The starting design was a 126-residue nanobody set against a largely helical surface of its target, the Maintenance of Photosystem II under High light 2 C-terminal domain-containing protein from Marchantia polymorpha.

Target sequence, possibly a single domain of that protein: MPRFCLRLVSAAESIQKAVYELSKAGQALDSSDFSTASAVLGCNAWIVDVKAALSTVSKSAEEQNEADSFGTALASLQTAVSAKDTEGSKSAFVASASTLEKWSSLTGFSEQIKGL

Starting nanobody: QVQLVESGGGLVQAGGSLRLSCAASGRSISSYTMGWFRQAQGKEREFVATILRLGGITYYTNSVKGRFTISRDDATNTVYLQMNSLKPEDTAIYYCAAADRYYDSGGLRESEAAYWGQGTQVTVSS

Predicted starting complex, target first:
Amino acid sequence: MPRFCLRLVSAAESIQKAVYELSKAGQALDSSDFSTASAVLGCNAWIVDVKAALSTVSKSAEEQNEADSFGTALASLQTAVSAKDTEGSKSAFVASASTLEKWSSLTGFSEQIKGL
Amino acid sequence: QVQLVESGGGLVQAGGSLRLSCAASGRSISSYTMGWFRQAQGKEREFVATILRLGGITYYTNSVKGRFTISRDDATNTVYLQMNSLKPEDTAIYYCAAADRYYDSGGLRESEAAYWGQGTQVTVSS
């Protein structure tokens, strides 16, 4: 039976969840806990949800470019964590946070998102 | 917006330890990427360590890796720098700094810090 996730959550809720999950991954990475980091960054609904939210909300080319940059940074993070690459994981983590922050500022979501 | 006050500096013999504190007021440090910089006499201020506001990811300049540890305690609104195995080359004024956004894929650069403390002197004797 396929699992159904209610997809009526707001974009702000999806983004807030992503910030929470990234925080868990960062804490794991800082203590070299790649097992926890991999579990957070694996095939999870929050990743699908945040990418969809950014794609749906982005209206300008600049917003879409930042959304695309976030997706690229997150993919690099997933790859680096899978490879247990500490330096690459830290670099991709910062890129993920930076692109999400810039996107949030461009779209006005920065006022709704806690912890980023 | 945020005010930063460093403390814990002093005179210590080589091989010794010090813990620097950076007390923040006005705003929660949870809003900032926090860092430590240092300036030796006659030299430019240099990056020492940073701790990101998201996930607590830490970065260190190469000369202090394995000897210094940055940490943050959001409940007491304080950032720390634990300095072990101190060397005469670590002698400097140490500054606490805060940035309110992410600017690079790495830690914190001096030009990215928006708020600075007044500094605390660390002197390591031979």
């Amino acid at each position: 039976m396929p699992r159904f996730c209610l997809r009526l959550v707001s974009a702000a809720e999806s983004i807030q969840k992503a910030v929470y999950e990234l925080s868990k991954a960062g804490q794991a990475l800082d203590s070299s806990d790649f097992s926890t980091a991999s579990a957070v960054l694996g095939c999870n609904a929050w990743i699908v949800d945040v990418k969809a939210a950014l794609s749906t909300v982005s209206k300008s080319a600049e917003e879409q470019n930042e959304a695309d940059s976030f997706g690229t940074a997150l993919a690099s993070l997933q790859t680096a964590v899978s490879a247990k690459d500490t330096e690459g994981s830290k670099s991709a983590f910062v890129a993920s946070a930076s692109t999400l922050e810039k996107w949030s500022s461009l779209t006005g979501f920065s006022e709704q998102i806690k912890g980023l | 917006q945020v005010q930063l006050v460093e403390s814990g500096g002093g005179l210590v013999q080589a091989g010794g330890s010090l813990r620097l504190s950076c007390a923040a007021s006005g705003r929660s440090i949870s809003s900032y990427t926090m860092g430590w910089f240092r300036q030796a006499q006659g030299k430019e201020r240099e990056f020492v360590a940073t701790i990101l506001r998201l996930g607590g990811i830490t970065y260190y300049t190469n000369s202090v890796k394995g000897r210094f540890t940055i940490s943050r305690d959001d409940a007491t609104n304080t950032v720390y720098l634990q300095m072990n195995s101190l060397k005469p080359e670590d002698t400097a004024i140490y500054y606490c700094a805060a940035a309110d956004r992410y600017y690079d894929s790495g830690g914190l650069r001096e030009s990215e810090a928006a708020y600075w403390g007044q500094g605390t002197q660390v002197t390591v004797s031979s």

All structures and outcomes here were computed, not measured at the bench. Numbering is sequential along each chain and follows no antibody scheme.

CDR2 supplied most of the interface. Its Leu52, Leu54 and Ile57 gathered around target Phe93, while its Arg53 formed a salt bridge with target Glu101. Binder Gly55 and Thr58 hydrogen-bonded to target Gln27 and Asp30 respectively, and binder Tyr59 rested on target Lys90 and Val94. From CDR3, Tyr102 lay across target Ala97, Ser98, Glu101 and Leu116. This design was the running best at the outset.

In the first trial, predicted affinity following R53M/G55H turned out far lower. Binder Arg53 had paired with target Glu101 and hydrogen-bonded to the backbone of target Leu116, and binder Gly55 had met target Gln27 backbone to backbone. The variant could not be placed reliably. Methionine lacks the charge for a salt bridge and histidine may crowd a close backbone approach, so either replacement could have been responsible.

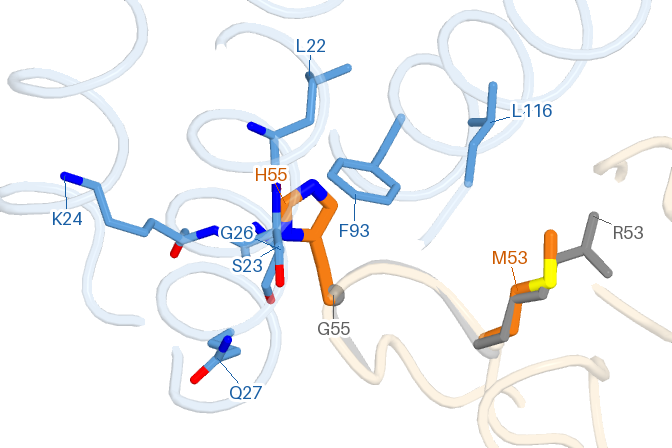
R53M/G55H laid onto the earlier pose near target Gln27, Phe93 and Leu116, with old side chains gray, new ones orange and target residues blue. Dashes in these pictures mark polar contacts in a single prediction; a bond that most other predictions lack is treated as absent in the text.

Introducing Y102F/D104A into the starting design sharply lowered its predicted affinity. Binder Tyr102 had covered the patch around target Ala97, whereas binder Asp104 had only grazed target Val94. Phenylalanine keeps the ring but drops the hydroxyl. That loss may have mattered, but no dependable complex emerged, and its effect could not be separated from removing the aspartate.

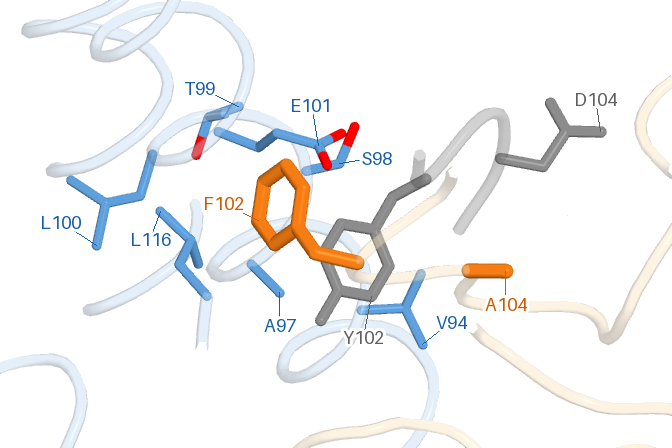
Y102F/D104A on the earlier pose, with target Val94, Ala97, Ser98, Glu101 and Leu116.

After G55D/G56A, the computed affinity was much lower. Binder Gly55 had held the backbone of target Gln27 and binder Gly56 had brushed target Asp30, but the new contacts were uncertain. Glycine permits backbone angles that strain other residues, which this turn may have needed. A new negative charge near target Asp30 could also have been unwelcome.

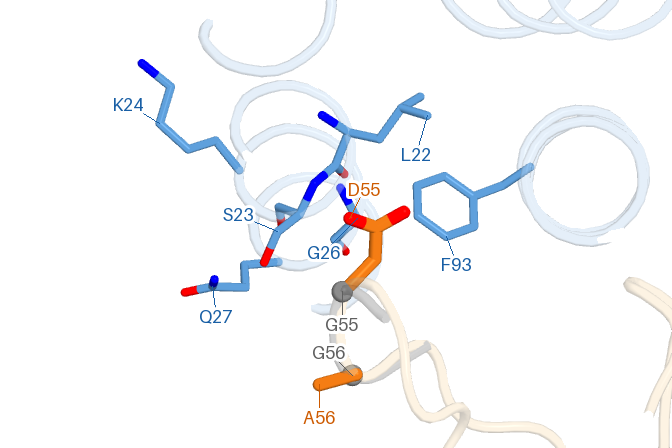
G55D/G56A on the earlier pose, beside target Ser23, Gly26 and Gln27.

Taken as a pair, I57L/D104R appeared to favor binding in the prediction. Binder Ile57 had touched target Gly26, Lys90 and Phe93, and leucine kept the last two while exchanging Gly26 for Leu29 and Asp30. Leucine branches one carbon farther from the backbone, which may have suited this hollow. Binder Arg104, like the aspartate before it, only skimmed target Val94. Neither replacement was isolated, and both entered the running best.

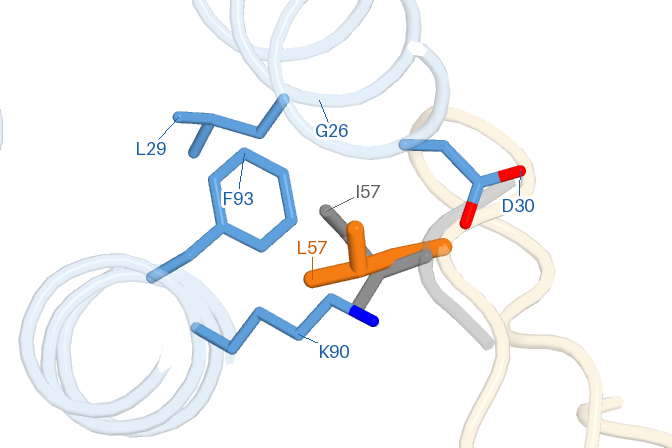
I57L among target Gly26, Leu29, Asp30, Lys90 and Phe93.

The modelled outcome of L54V/Y102F was a strongly destabilized complex. Binder Leu54 had leaned on target Ser23 and Phe93, and binder Tyr102 had made backbone hydrogen bonds with target Ser98 and Glu101. The variant found no convincing position. Valine's shorter reach, the missing tyrosine hydroxyl or both may have loosened the fit.

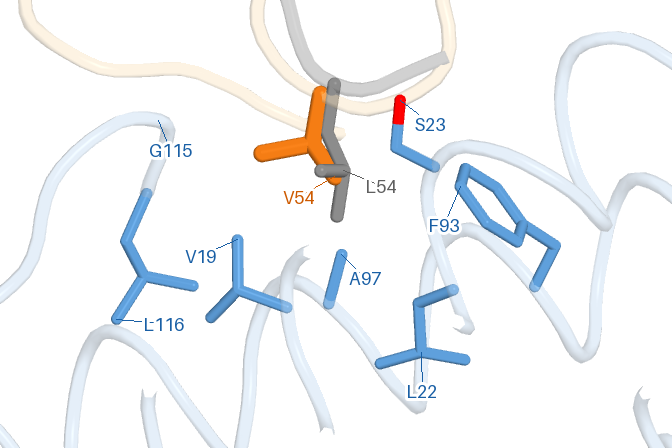
L54V beside target Leu22, Ser23 and Phe93.

Expected affinity following L54R/G56L turned out far lower. A charged side chain now stood where binder Leu54 had met target Phe93, and a bulky one replaced the glycine near target Asp30. With the variant's placement unresolved, buried charge and a strained turn were both plausible causes.

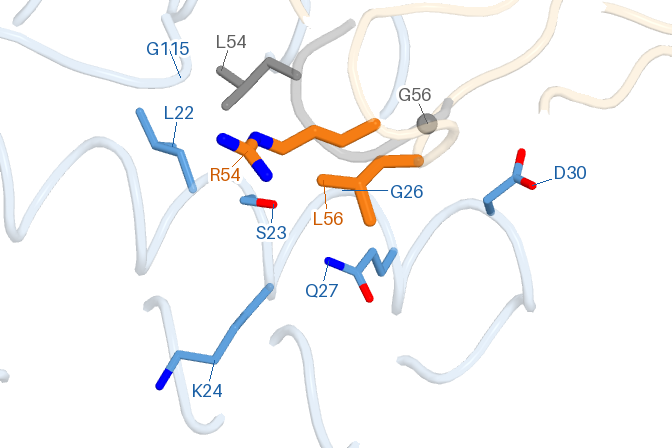
L54R/G56L on the earlier pose, near target Ser23, Gln27 and Asp30.

Introducing L57F greatly lowered the predicted affinity. Binder Leu57 had fitted among target Leu29, Asp30, Lys90 and Phe93, and the phenylalanine variant gave no reliable arrangement. This single replacement suggested that hydrophobicity was not enough, and that a rigid ring was the wrong shape for the space.

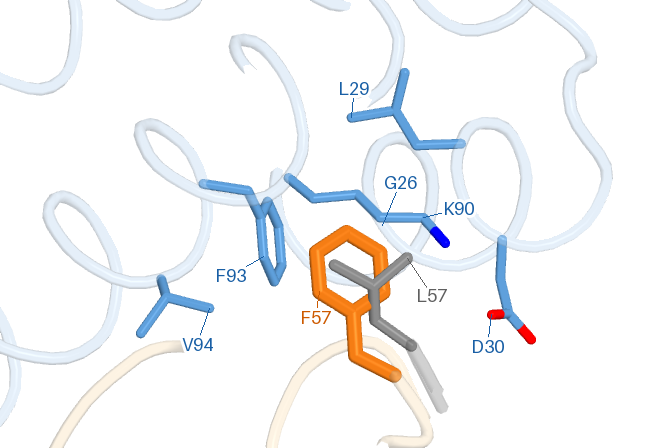
L57F among target Leu29, Asp30, Lys90 and Phe93.

After L57I/S105R, the computed affinity was lower. Binder Ile57 returned to target Gly26 and let go of Leu29 and Asp30. Binder Ser105 had touched target Ser91 and Val94, while arginine kept only Ser91. Binder Tyr103 gained contacts with target Ala97, Ser98 and Glu101, but the binder lost its Leu52 packing, its Arg53 salt bridge and its Tyr59 hydrogen bond. This fitted a preference for leucine at position 57 without proving one.

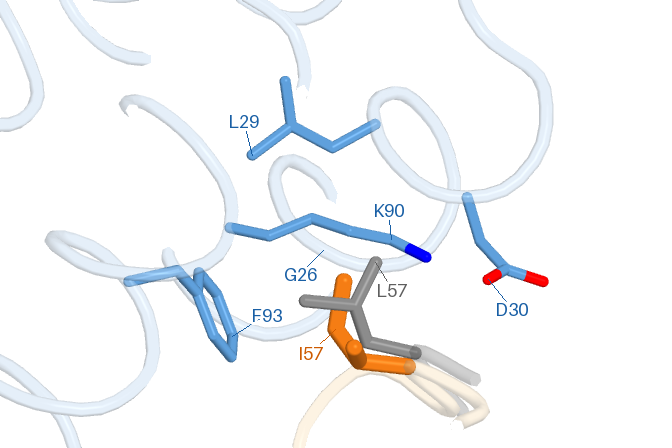
L57I with target Gly26, Leu29, Asp30, Lys90 and Phe93.

Taken on its own, L52N appeared to disfavor binding strongly in the prediction. Binder Leu52 had rested against target Phe93, and with asparagine no trustworthy complex formed. A polar amide pays to shed its water, and an aromatic surface probably offered little in return.

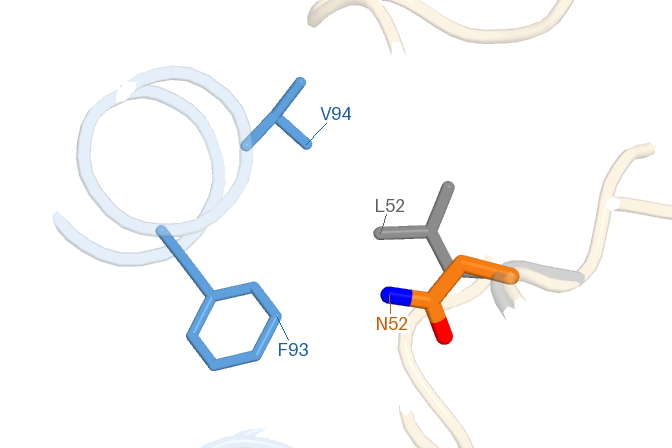
L52N on the earlier pose, beside target Phe93 and Val94.

The computed outcome of L52R/R101P was a severely destabilized complex. Binder Leu52 had covered part of target Phe93, while binder Arg101 had scarcely reached target Glu101. The new contacts could not be assigned. Arginine, like asparagine, probably suited the nonpolar patch poorly, and proline may also have distorted CDR3.

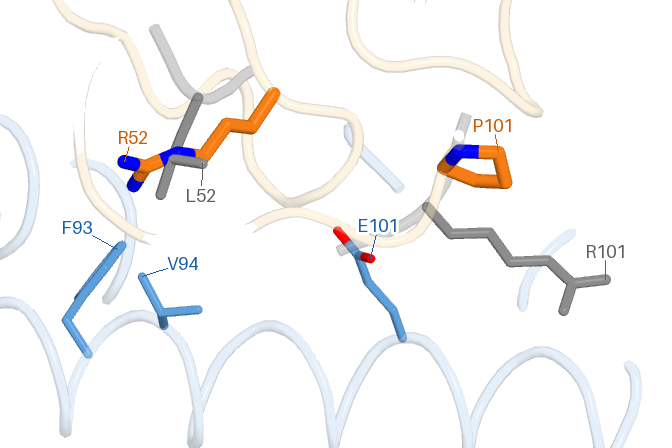
L52R/R101P with target Phe93, Val94 and Glu101.

Predicted affinity following R101K/R104L turned out much lower. The two binder arginines had made only glancing contact, with target Glu101 and Val94 respectively, yet the variant had no well-defined placement. Those contacts did not explain so large a loss.

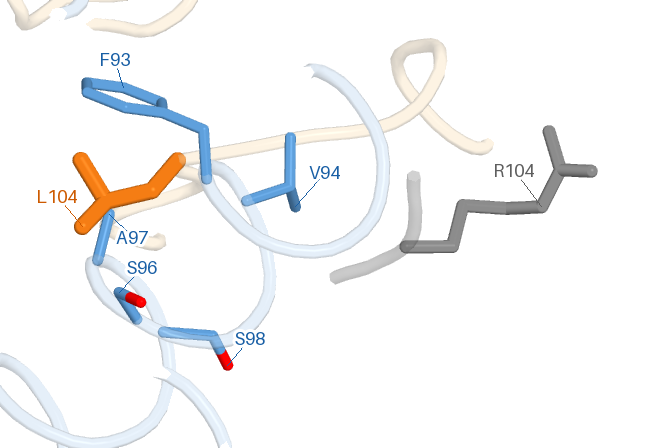
R104L on the earlier pose, near target Val94, Ala97 and Ser98.

Introducing L57M/R104F steeply lowered the modelled affinity. Binder Leu57 had nestled by target Leu29 and Phe93, with binder Arg104 at the edge of target Val94, and the variant's position was left in doubt. Unbranched methionine may have filled the hollow less snugly. As in the preceding trial, position 104 also lost its charge, another possible cause.

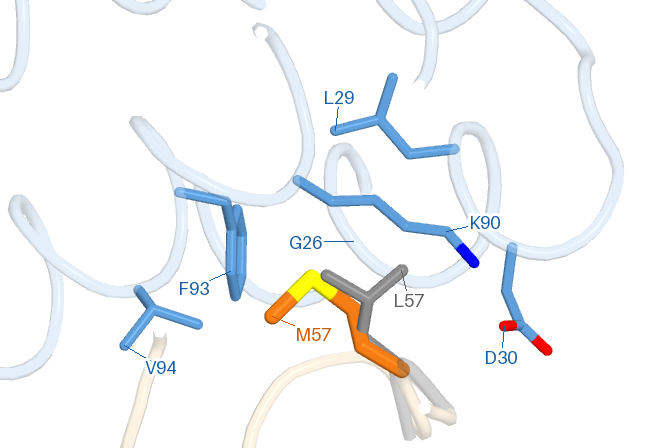
L57M on the earlier pose, among target Leu29, Asp30, Lys90 and Phe93.

After L54S, the expected affinity was far lower. Binder Leu54 had spanned target Ser23 and Phe93, and the serine variant could not be positioned with any certainty. Serine was probably too small and polar. Together with the earlier valine and arginine variants, this pointed to a need for a nonpolar side chain of leucine's reach.

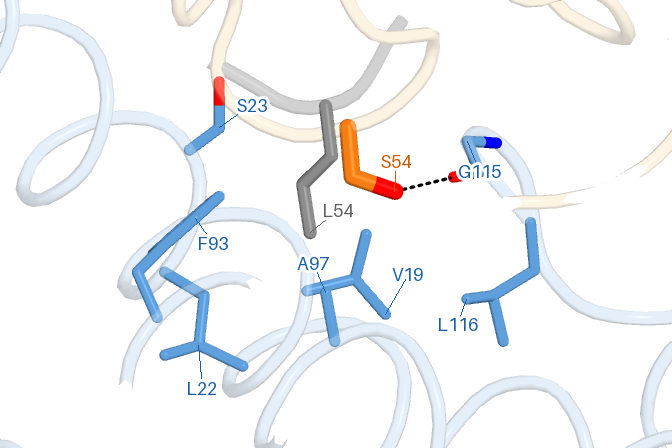
L54S beside target Leu22, Ser23 and Phe93.

Taken on its own, G106P appeared to favor binding in the model. Binder Gly106 had made no lasting contact, whereas proline settled against target Ser91. Binder Leu52 also reached target Val94, although binder Tyr59 lost its hold on target Lys90 and Val94. Proline may have helped both by adding contact surface and by stiffening CDR3. It joined I57L/D104R in the running best.

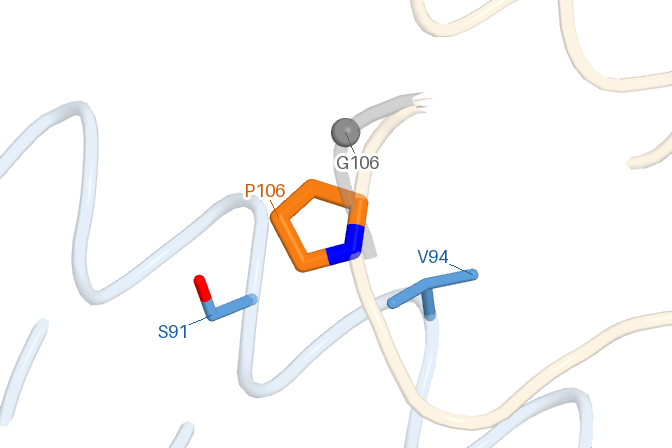
G106P near target Ser91 and Val94.

The predicted outcome of D100I/Y103W was a greatly destabilized complex. Binder Asp100 had just grazed target Glu101, and binder Tyr103 had lightly touched target Val94 and Ser98. No reliable binding mode remained. Such faint contacts explained little, though either replacement might have reshaped the loop around binder Tyr102.

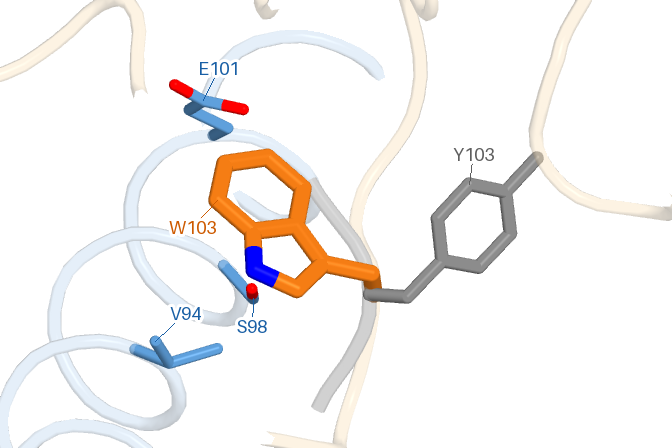
Y103W with target Val94, Ser98 and Glu101.

Computed affinity following D100E turned out far lower. Binder Glu100 only brushed target Glu101, as aspartate had, and binder Tyr59 regained contact with target Lys90. The contacts did not account for the result. Since the charge was unchanged, aspartate's shorter length may have mattered to the loop itself.

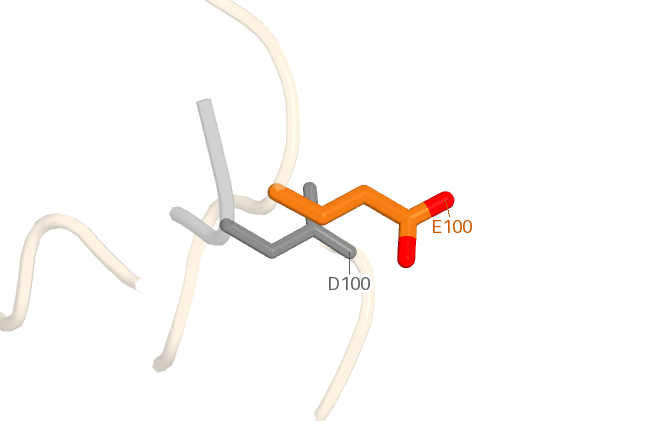
D100E in the binder, with no target residue close enough to be drawn.

Introducing G55Q/Y102G sharply lowered the predicted affinity. Binder Gly55 had bonded to the backbone of target Gln27, and the ring of binder Tyr102 had covered the patch from target Ala97 to Leu116. The variant lacked a credible fit. Adding a side chain in the turn and removing a broad packing surface could each have been costly.

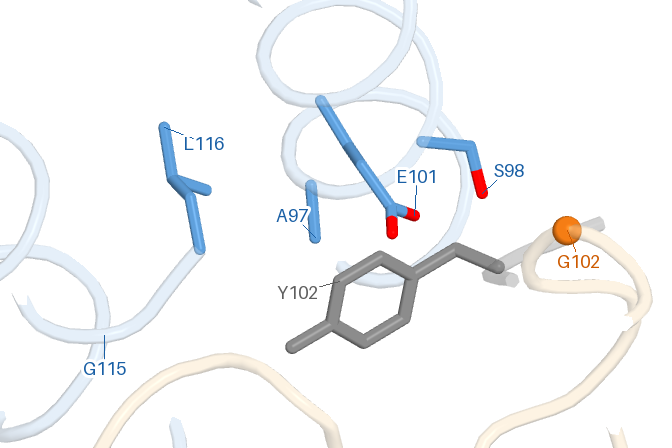
Y102G beside target Ala97, Ser98, Glu101 and Leu116.

After T33N/S105R, the modelled affinity was higher. Binder position 33, in CDR1, made no persistent target contact before or after, and binder position 105 only skimmed target Val94 as either serine or arginine. The contacts left the gain unexplained, and neither replacement could be credited alone. S105R had earlier accompanied a loss alongside L57I, showing how little a paired trial says about one member. Both replacements were kept.

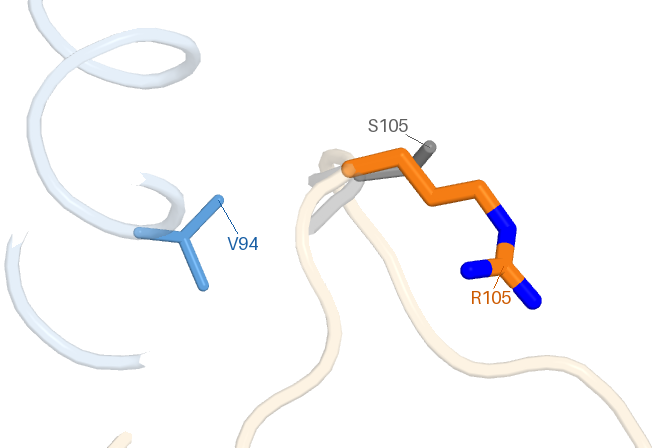
S105R near target Val94.

The overall best design carried T33N/I57L/D104R/S105R/G106P and was predicted to bind far better than the start.

Its sequence: QVQLVESGGGLVQAGGSLRLSCAASGRSISSYNMGWFRQAQGKEREFVATILRLGGLTYYTNSVKGRFTISRDDATNTVYLQMNSLKPEDTAIYYCAAADRYYRRPGLRESEAAYWGQGTQVTVSS

Its interface was modelled with confidence and retained the CDR2 core and binder Tyr102. In this complex, binder Arg104 formed a salt bridge with target Glu66 and lay against target Thr99, although it also came close to the like charge of target Lys102. Lys65 of the binder framework paired with target Glu87.

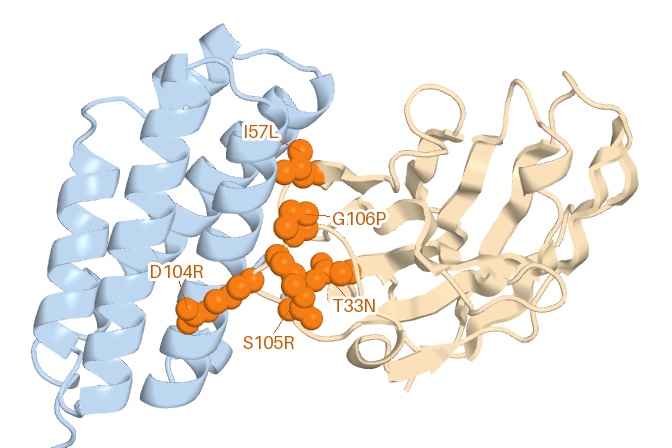
The whole final complex, with the target pale blue, the binder pale orange and side chains that differ from the start as orange spheres.

For this target, the predictions favored leucines at binder positions 52, 54 and 57, clustered around target Phe93. They favored keeping binder Arg53 opposite target Glu101, glycines at 55 and 56 beside target Gln27 and Asp30, and Thr58 for hydrogen bonds to target Asp30 and Lys90. In CDR3 they favored aspartate at 100, tyrosine at 102, arginine at 104 and proline at 106. The evidence was most direct at binder positions 52, 54, 57, 100 and 106, where single replacements were tried, while the rest depended on paired replacements or contacts alone. The predictions argued against polar side chains in the leucine cluster, an aromatic ring at 57 and added bulk in the glycine turn, and against assuming that a replacement as conservative as D100E is harmless because it scarcely touches the target.